# Mutating a minibinder against mitochondrial zinc maintenance protein 1

The target is mitochondrial zinc maintenance protein 1 from Cyberlindnera jadinii.

Target sequence: MSRPVLTVYELLQLSTKEQNRRLLVRLYRLSHQLPKRKYQDVYGRLIRQRCLIPYERRLELVLNKQSTELNKEQQLQRRLNTLAFLEDALLRRDGSKHRIVMNLLEHELSKRVYILRHVKASPALENSMDHLHYWEPGNPLYNHDLLASTRLFDQCLMMANESAQMEL

Starting binder: QDFFDNELRVMLELMALIIAQNKSKGTPISKEEREEMRKILEEFIKTEDFKKLSPRRKRKFKKAVKVVLKQFP

Predicted complex (target, then binder):
């Protein structure tokens, strides 16, 4: 089956539920291009995390910026830009984009291992690690010294997202 | 230790991405974006995790930061 290009115009003709379904199907299918199960698992967790925390909330938490309200078209375009970047990286094997994506996945995998190694495991901690919840006051890892460099990394990622109009 | 090395590598790759995206658009990175990026990298060098690196690894990282920062006009 050919992979037609999704456009903002086409998606705007659909309900919000169907828009999300179309994007998620494309995103999840890309996991098959990853060489190892561990990367596929991390990739799937990241998709779920991005679904649970809207991008505008990530901007507020990480860059301390009041969200500039994005209209629906702008939100969809960012998601399509992200899909195109991932397709370039994983299907077309663009060397620099592929390296970025693989290293982002390795970073996320390593972050989870690093936290679990240095912080006592608990159900509350497990819920805290996957959704950028450590940026929220009241979280057990909020402002934790262990994550000082990781908070700077999160800021760098959000700046790259704003520059490239993506939601990685 | 390995975690920080990977974290730094990805940070530098993301900054290179920003530079490439701005070249592709034909618009320069704003002065504010440049300064924010510089501050993030300088704050990273100040973290306790970075301070725990060997002197050799610190020098290698600081050289890499200079190379990335030269990509900002």
């Amino acid at each position: 089956m050919s992979r037609p290009v999704l456009t903002v115009y086409e998606l705007l003709q659909l309900s919000t539920k169907e828009q999300n379904r179309r994007l998620l199907v494309r995103l999840y299918r890309l996991s098959h291009q990853l060489p190892k199960r561990k990367y596929q698992d991390v990739y799937g967790r990241l998709i779920r995390q991005r679904c649970l925390i809207p991008y505008e909330r990530r901007l507020e938490l990480v860059l301390n910026k009041q969200s500039t309200e994005l209209n629906k078209e702008q939100q969809l375009q960012r998601r399509l830009n992200t899909l195109a970047f991932l397709e370039d990286a994983l299907l077309r094997r663009d060397g620099s984009k592929h390296r970025i994506v693989m290293n982002l996945l390795e970073h996320e995998l390593s972050k989870r291992v690093y936290i679990l190694r240095h912080v006592k495991a608990s159900p509350a901690l497990e819920n805290s690690m996957d959704h950028l919840h450590y940026w929220e006051p009241g979280n057990p890892l909020y402002n934790h010294d262990l994550l000082a460099s990781t908070r700077l990394f999160d800021q760098c990622l959000m700046m790259a997202n704003e520059s490239a109009q993506m939601e990685l | 230790q390995d975690f920080f090395d990977n974290e730094l590598r990805v940070m530098l790759e993301l900054m290179a991405l920003i530079i490439a995206q701005n070249k592709s658009k034909g618009t320069p990175i704003s002065k504010e974006e440049r300064e924010e990026m510089r501050k993030i990298l300088e704050e990273f060098i100040k973290t306790e995790d970075f301070k725990k690196l060997s002197p050799r690894r610190k020098r290698k990282f600081k050289k890499a930061v200079k190379v990335v920062l030269k990509q900002f006009p």

All structures and outcomes here are computed, and none has been checked by experiment.

## Glu36 to Arg, Met37 to Tyr, Ile40 to Leu

Q: On the binder's second helix, Glu36 and Met37 touch target Met159, and Ile40 touches target Leu152 and Gln155. How does this mutant compare with the starting baseline?

A: Predicted binding is much weaker. Leu40 keeps the old partners and Tyr37 adds hydrogen bonds to the target backbone, but Arg36 sits near target Lys65, where like charges may repel.

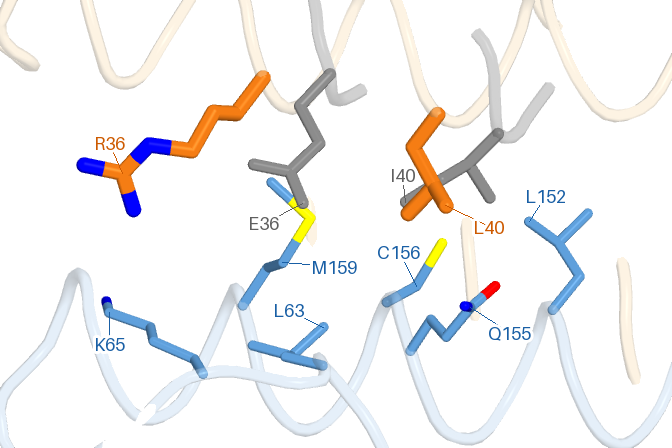
Ile40 to Leu and Glu36 to Arg near Lys65, Leu152 and Met159, with old side chains gray, new ones orange and target residues blue. Here and below, any dashes link polar atoms that lie close in one sampled model; the text counts only contacts that most of the models share.

## Phe4 to Tyr, Leu14 to Arg, Lys25 to Arg

Q: On the first helix, Phe4 touches target Ser149, Leu14 nestles among target Phe153, Cys156, Leu157 and Ala160, and Lys25 hydrogen-bonds to the target's Ser163 backbone. What happens?

A: The mutant underperforms badly in silico, with no reliable placement on the target. A charge in the nonpolar pocket around position 14 is a plausible cause.

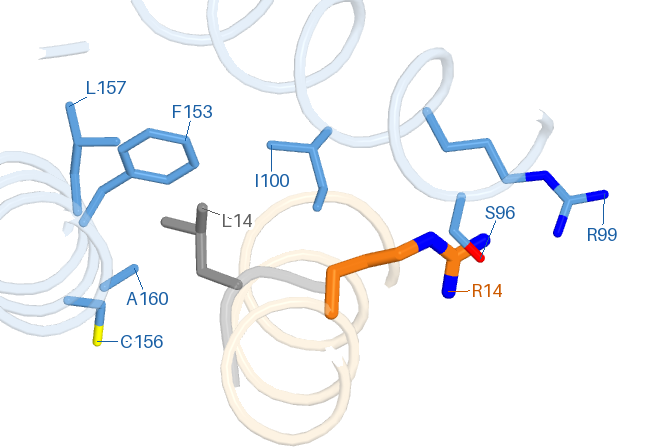
Leu14 to Arg, with target Phe153, Cys156 and Leu157.

## Phe3 to Glu, Asn6 to Ser, Glu7 to Asp

Q: Early in the first helix, Phe3 lies against target His107, Ser110, Lys111 and Tyr114. Asn6 touches target His107, and Glu7 hydrogen-bonds to target His107, Ser149 and Thr150. How do smaller residues fare?

A: Predicted binding is far weaker. Glu3 retains only Ser110, Asp7 only His107, and Ser6 merely grazes the target. Lost surface and reach probably both matter.

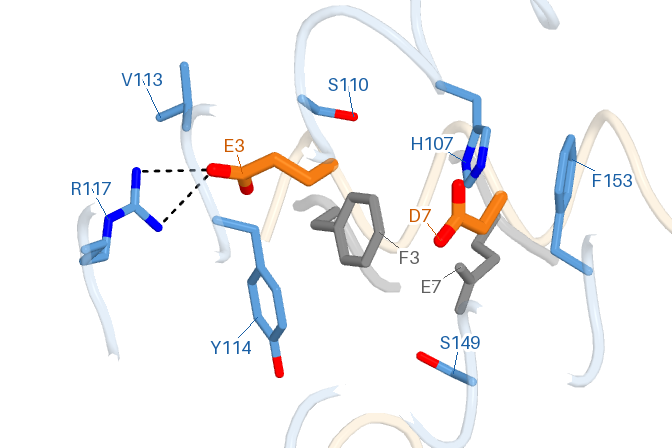
Glu7 to Asp and Phe3 to Glu, with target His107, Tyr114 and Ser149.

## Glu13 to Asp, Leu14 to Tyr

Q: Glu13 touches target Arg99 and hydrogen-bonds to target Asn103, while Leu14 occupies its pocket. What follows these mutations?

A: The mutant underperforms by a wide margin in silico. Asp13 forms a salt bridge with Arg99, but Tyr14 leaves Phe153 and Cys156 for target residues including Asn161 and Met166. Its ring may not fit where leucine sits.

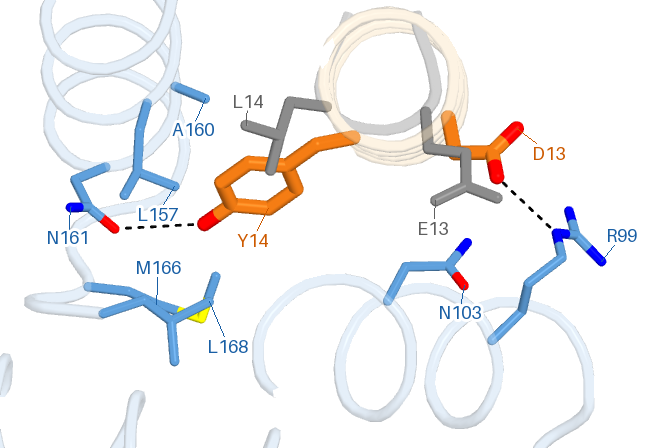
Leu14 to Tyr and Glu13 to Asp, with target Arg99, Asn161 and Met166.

## Phe3 to Trp, Ile18 to Ser

Q: Phe3 covers the target patch from His107 to Tyr114, and first-helix Ile18 touches target Ala160 and Ser163. Does predicted binding change?

A: It becomes much weaker. Trp3 loses His107 and Lys111, Ser18 keeps only Ala160, and binder Glu7 lets go of target Thr150. Either mutation could be loosening the helix's fit.

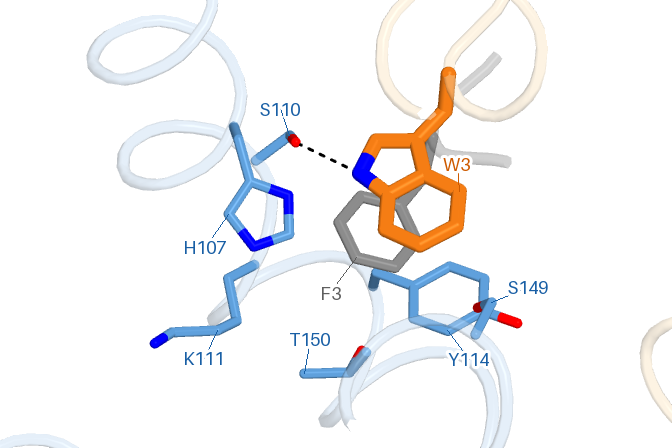
Phe3 to Trp, with target His107, Ser110 and Tyr114.

## Met37 to Leu, Ile40 to Tyr

Q: Met37 rests on target Met159, and Ile40 on target Leu152 and Gln155. How does this pair of mutations do?

A: It underperforms in silico. Leu37 keeps Met159, while Tyr40 leaves Leu152 and reaches target Leu63 and Met159. The ring may be too large for isoleucine's place.

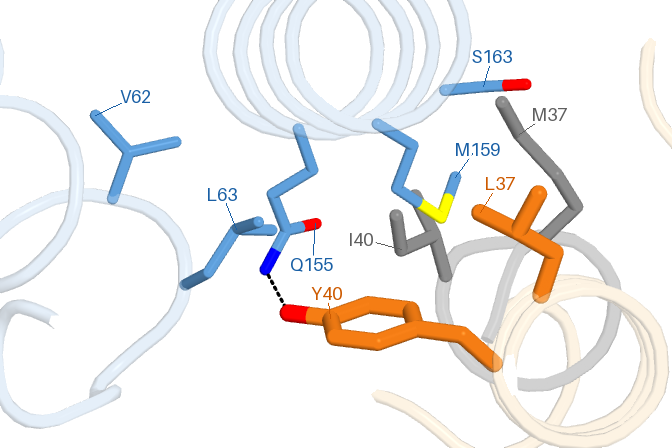
Ile40 to Tyr and Met37 to Leu near target Leu63, Gln155 and Met159, with the old binder overlaid on the new pose.

## Met11 to Val, Gln21 to Met

Q: On the first helix, Met11 contacts target Phe153 and Cys156, and Gln21 contacts target Ala164. What is the effect?

A: Predicted binding is far weaker. Met21 keeps Ala164, but Val11 trades Phe153 for target Leu152. Valine, short and branched, probably cannot follow methionine's path to that ring.

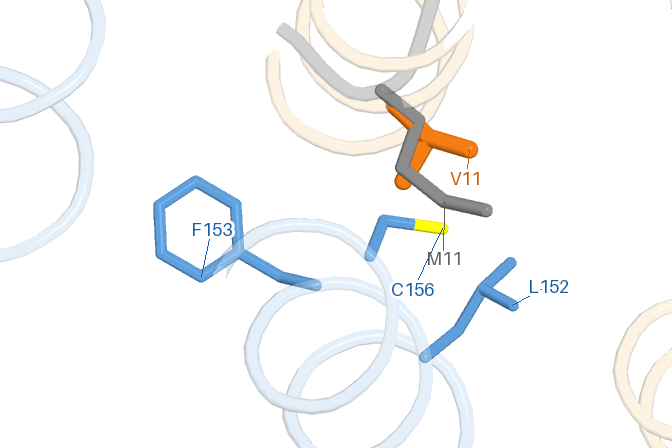
Met11 to Val, with target Leu152, Phe153 and Cys156.

## Val10 to Met, Ile40 to Leu, Phe44 to Trp

Q: First-helix Val10 touches target Asn103, Leu104 and Phe153. On the second helix, Ile40 touches target Leu152 and Gln155, and Phe44 target Ser149 and Leu152. How does the mutant rank?

A: It underperforms the baseline in silico. All the old partners remain, with Met10 adding target Ile100 and Leu40 adding target Cys156, so the contacts do not explain the result.

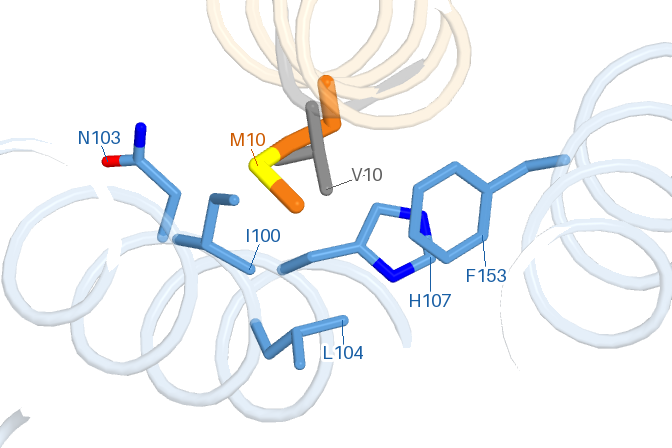
Val10 to Met, with target Ile100, Leu104 and Phe153.

## Glu33 to Lys, Glu43 to Asp

Q: On the second helix, Glu33 grazes target Met159 and Glu43 rests on target Leu152. What do these mutations do?

A: Predicted binding is much weaker. Lys33 only brushes target Glu162, and Asp43 has no lasting contact. Binder Ile40 also loses Leu152, suggesting that this helix sits less well.

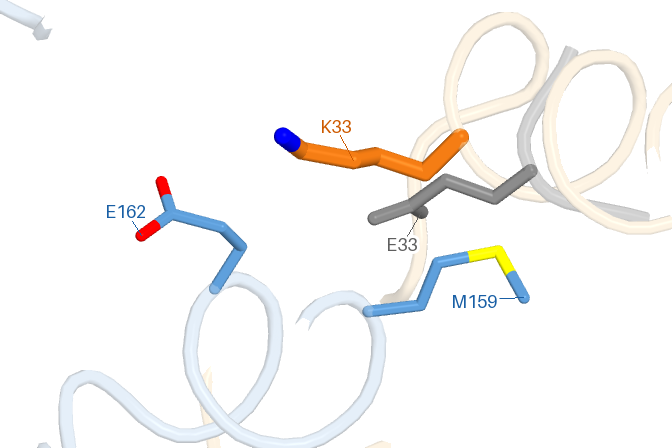
Glu33 to Lys, with target Met159 and Glu162.

## Met11 to Leu, Leu17 to Arg

Q: Met11 touches target Phe153 and Cys156, while first-helix Leu17 touches target Phe85 and Ile100. What is the outcome?

A: The mutant underperforms heavily in silico. The binder shifts, Leu11 loses Phe153, and binder Glu7 loses hydrogen bonds. Arg17 finds no stable partner, perhaps because its charge suits that nonpolar patch poorly.

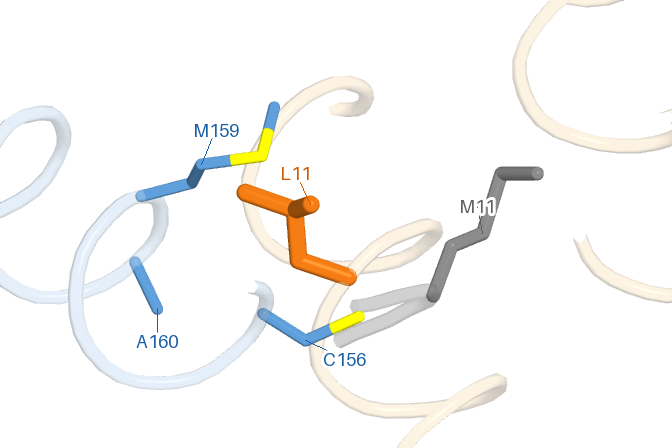
Met11 to Leu near target Cys156, Met159 and Ala160, with the old binder overlaid on the new pose.

## Leu14 to Glu, Glu43 to Pro

Q: Leu14 sits in the target's Phe153 pocket, and Glu43 lies against target Leu152. How does this combination fare?

A: Predicted binding is far weaker, and no dependable pose emerges. Burying glutamate is likely costly, and proline, lacking a backbone amide hydrogen, may disrupt the second helix.

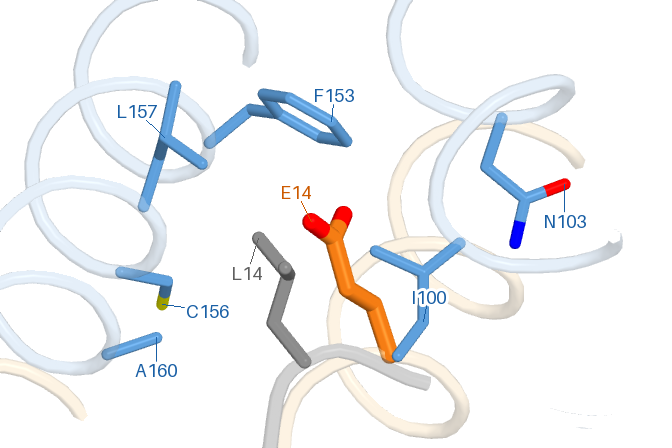
Leu14 to Glu, with target Phe153, Cys156 and Leu157.

## Asn6 to His, Ala16 to Asn, Asn22 to Tyr

Q: On the first helix, Asn6 touches target His107, Ala16 has no regular partner, and Asn22 skims target Ser163. What changes?

A: This mutant outperforms in silico and becomes the baseline, carrying all three mutations forward. His6 lies against target Asn103, Glu106 and His107 and hydrogen-bonds to the target backbone. Asn16 and Tyr22 add little contact, so His6 may contribute most, though it is not tested alone.

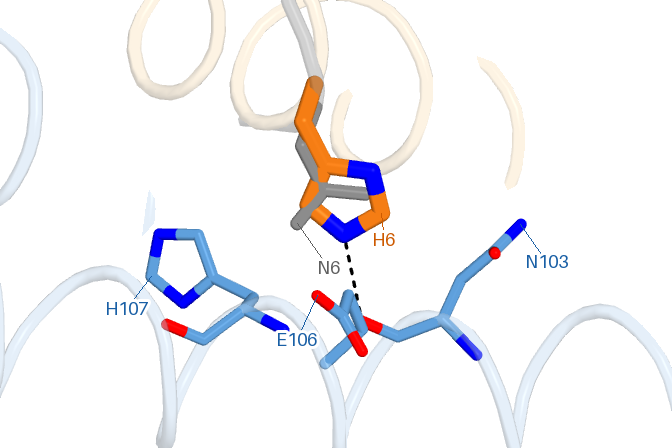
Asn6 to His, with target Asn103, Glu106 and His107.

## Glu7 to Asp, Leu14 to Ala

Q: Glu7 bonds to target His107, Ser149 and Thr150 and touches target Phe153, which also lines Leu14's pocket. What does shortening both do?

A: Against the new baseline, predicted binding is much weaker. Asp7 still hydrogen-bonds to all three partners, Thr150 through its backbone, but loses Phe153. Ala14 scarcely reaches the target, probably leaving a cavity.

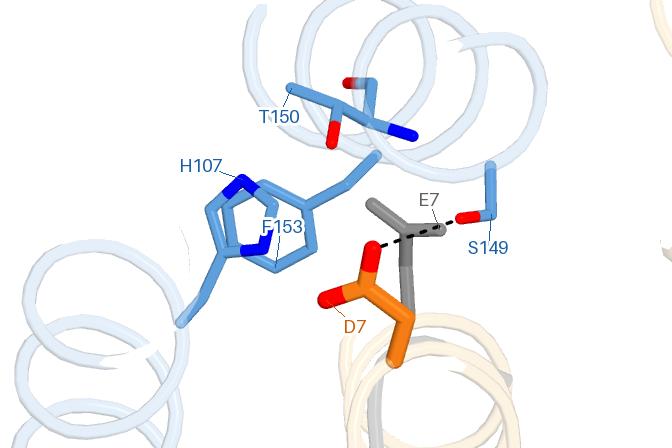
Glu7 to Asp, with target His107, Ser149 and Thr150.

## His6 to Leu, Met37 to Leu

Q: His6 contacts target Asn103, Glu106 and His107, with bonds to the backbone, and Met37 touches target Met159. How do leucines compare?

A: Predicted binding is stronger, and both mutations enter the baseline. Leu6 keeps Glu106 and His107 without hydrogen bonds, Leu37 keeps Met159, and binder Ile40 now reaches Met159 too. Nonpolar fit may explain the gain. Leu37 also appears in the earlier Tyr40 mutant, so that setback may stem from the tyrosine.

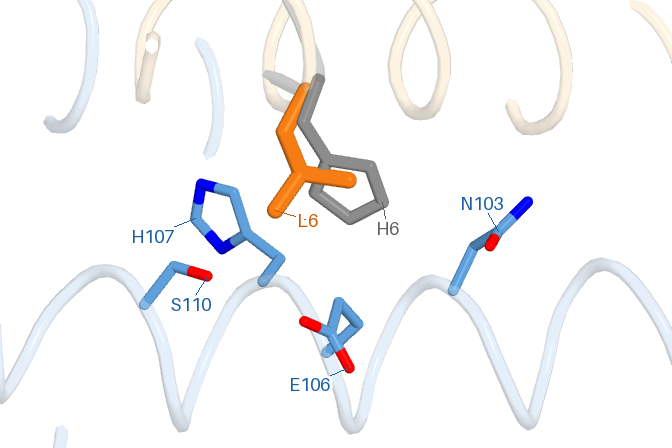
His6 to Leu, with target Glu106 and His107.

## Arg9 to Glu, Val10 to Gln, Glu33 to Val

Q: Arg9 grazes target Asn103, neighboring Val10 touches target Asn103, Leu104 and Phe153, and Glu33 now lies near the like-charged target Glu162. What results?

A: The mutant underperforms sharply in silico. Glu9 and Val33 make little or no contact. Gln10 bonds to the Asn103 backbone but loses Leu104, and binder Met11 loses Phe153. A polar group may unsettle this nonpolar cluster.

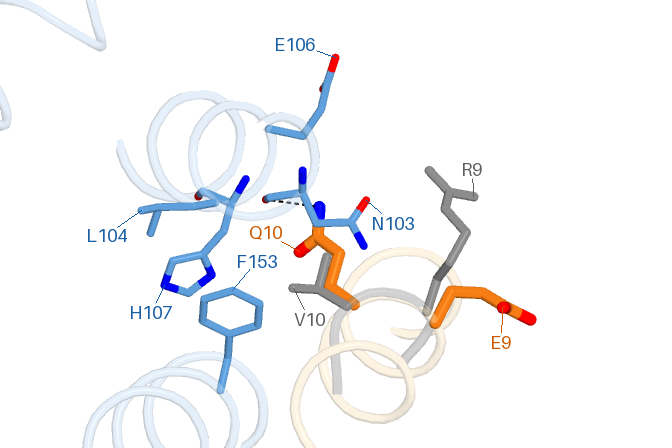
Val10 to Gln and Arg9 to Glu, with target Asn103, Leu104 and Phe153.

## Ile18 to Leu, Glu36 to Met, Phe44 to Gln

Q: Ile18 touches target Ala160 and Ser163, Glu36 has a salt bridge to target Lys65 and touches target Met159, and Phe44 touches target Ser149 and Leu152. Where does this mutant land?

A: Predicted binding is about unchanged, and the baseline stays. Leu18 adds Met159, Met36 swaps the salt bridge for contact with target Leu63, and Gln44 hydrogen-bonds to Ser149. Gains and losses may cancel.

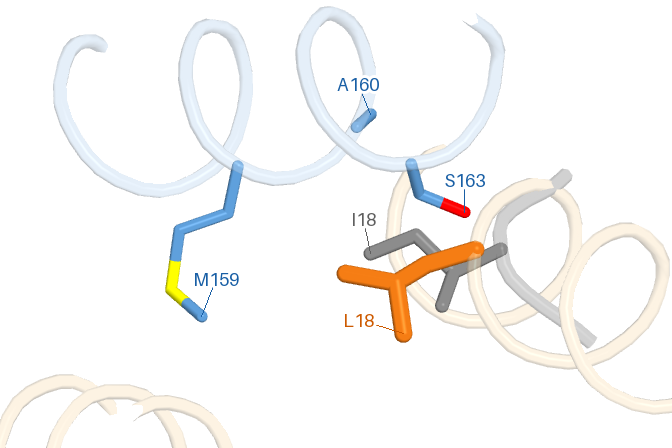
Ile18 to Leu, with target Met159, Ala160 and Ser163.

## Leu6 to Phe, Glu7 to Ser

Q: Leu6 lies on target Glu106 and His107, and Glu7 bonds to target His107, Ser149 and Thr150. How does this mutant do?

A: It underperforms in silico. Phe6 keeps only Glu106, and Ser7 only its bond to His107. Serine is probably too short to span the two target helices.

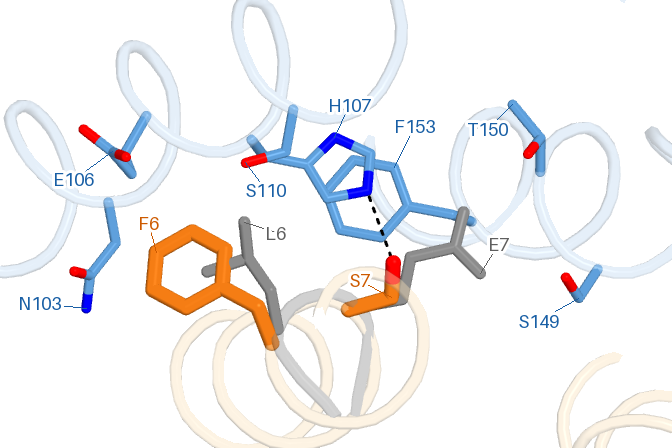
Glu7 to Ser and Leu6 to Phe, with target Glu106, His107 and Ser149.

## What the predictions favor

The best design carries Asn6 to Leu, Ala16 to Asn, Asn22 to Tyr and Met37 to Leu. It outperforms the start in silico, with a confidently predicted interface.

Final binder: QDFFDLELRVMLELMNLIIAQYKSKGTPISKEEREELRKILEEFIKTEDFKKLSPRRKRKFKKAVKVVLKQFP

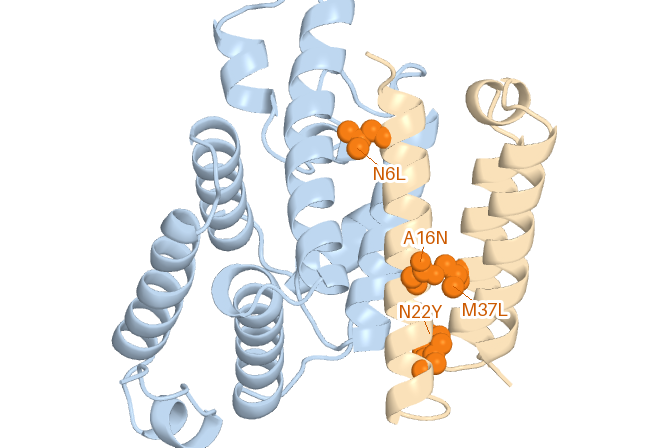
The final complex, with the target pale blue, the binder pale orange and mutated side chains as orange spheres.

Because mutations come in groups, preferences at single positions are inferences. The predictions favor a nonpolar stripe on the binder's first helix: Val10, Met11 and Leu14 around target Phe153, and Leu17 against target Phe85. Phe3 suits the patch by target Tyr114, leucine or histidine suits position 6, and Glu7 has the reach to link target His107 with Ser149 and Thr150.

On the second helix, they favor Leu37 and Ile40 over target Met159 and Leu152, with Glu43 alongside. Binder positions 18, 36 and 44 tolerate leucine, methionine and glutamine together.

The predictions disfavor charged, tiny or bulky residues at binder position 14, shorter side chains at 7, and branched ones at 11. They also argue against arginine at 17, tyrosine at 40, and positive charge beside target Lys65.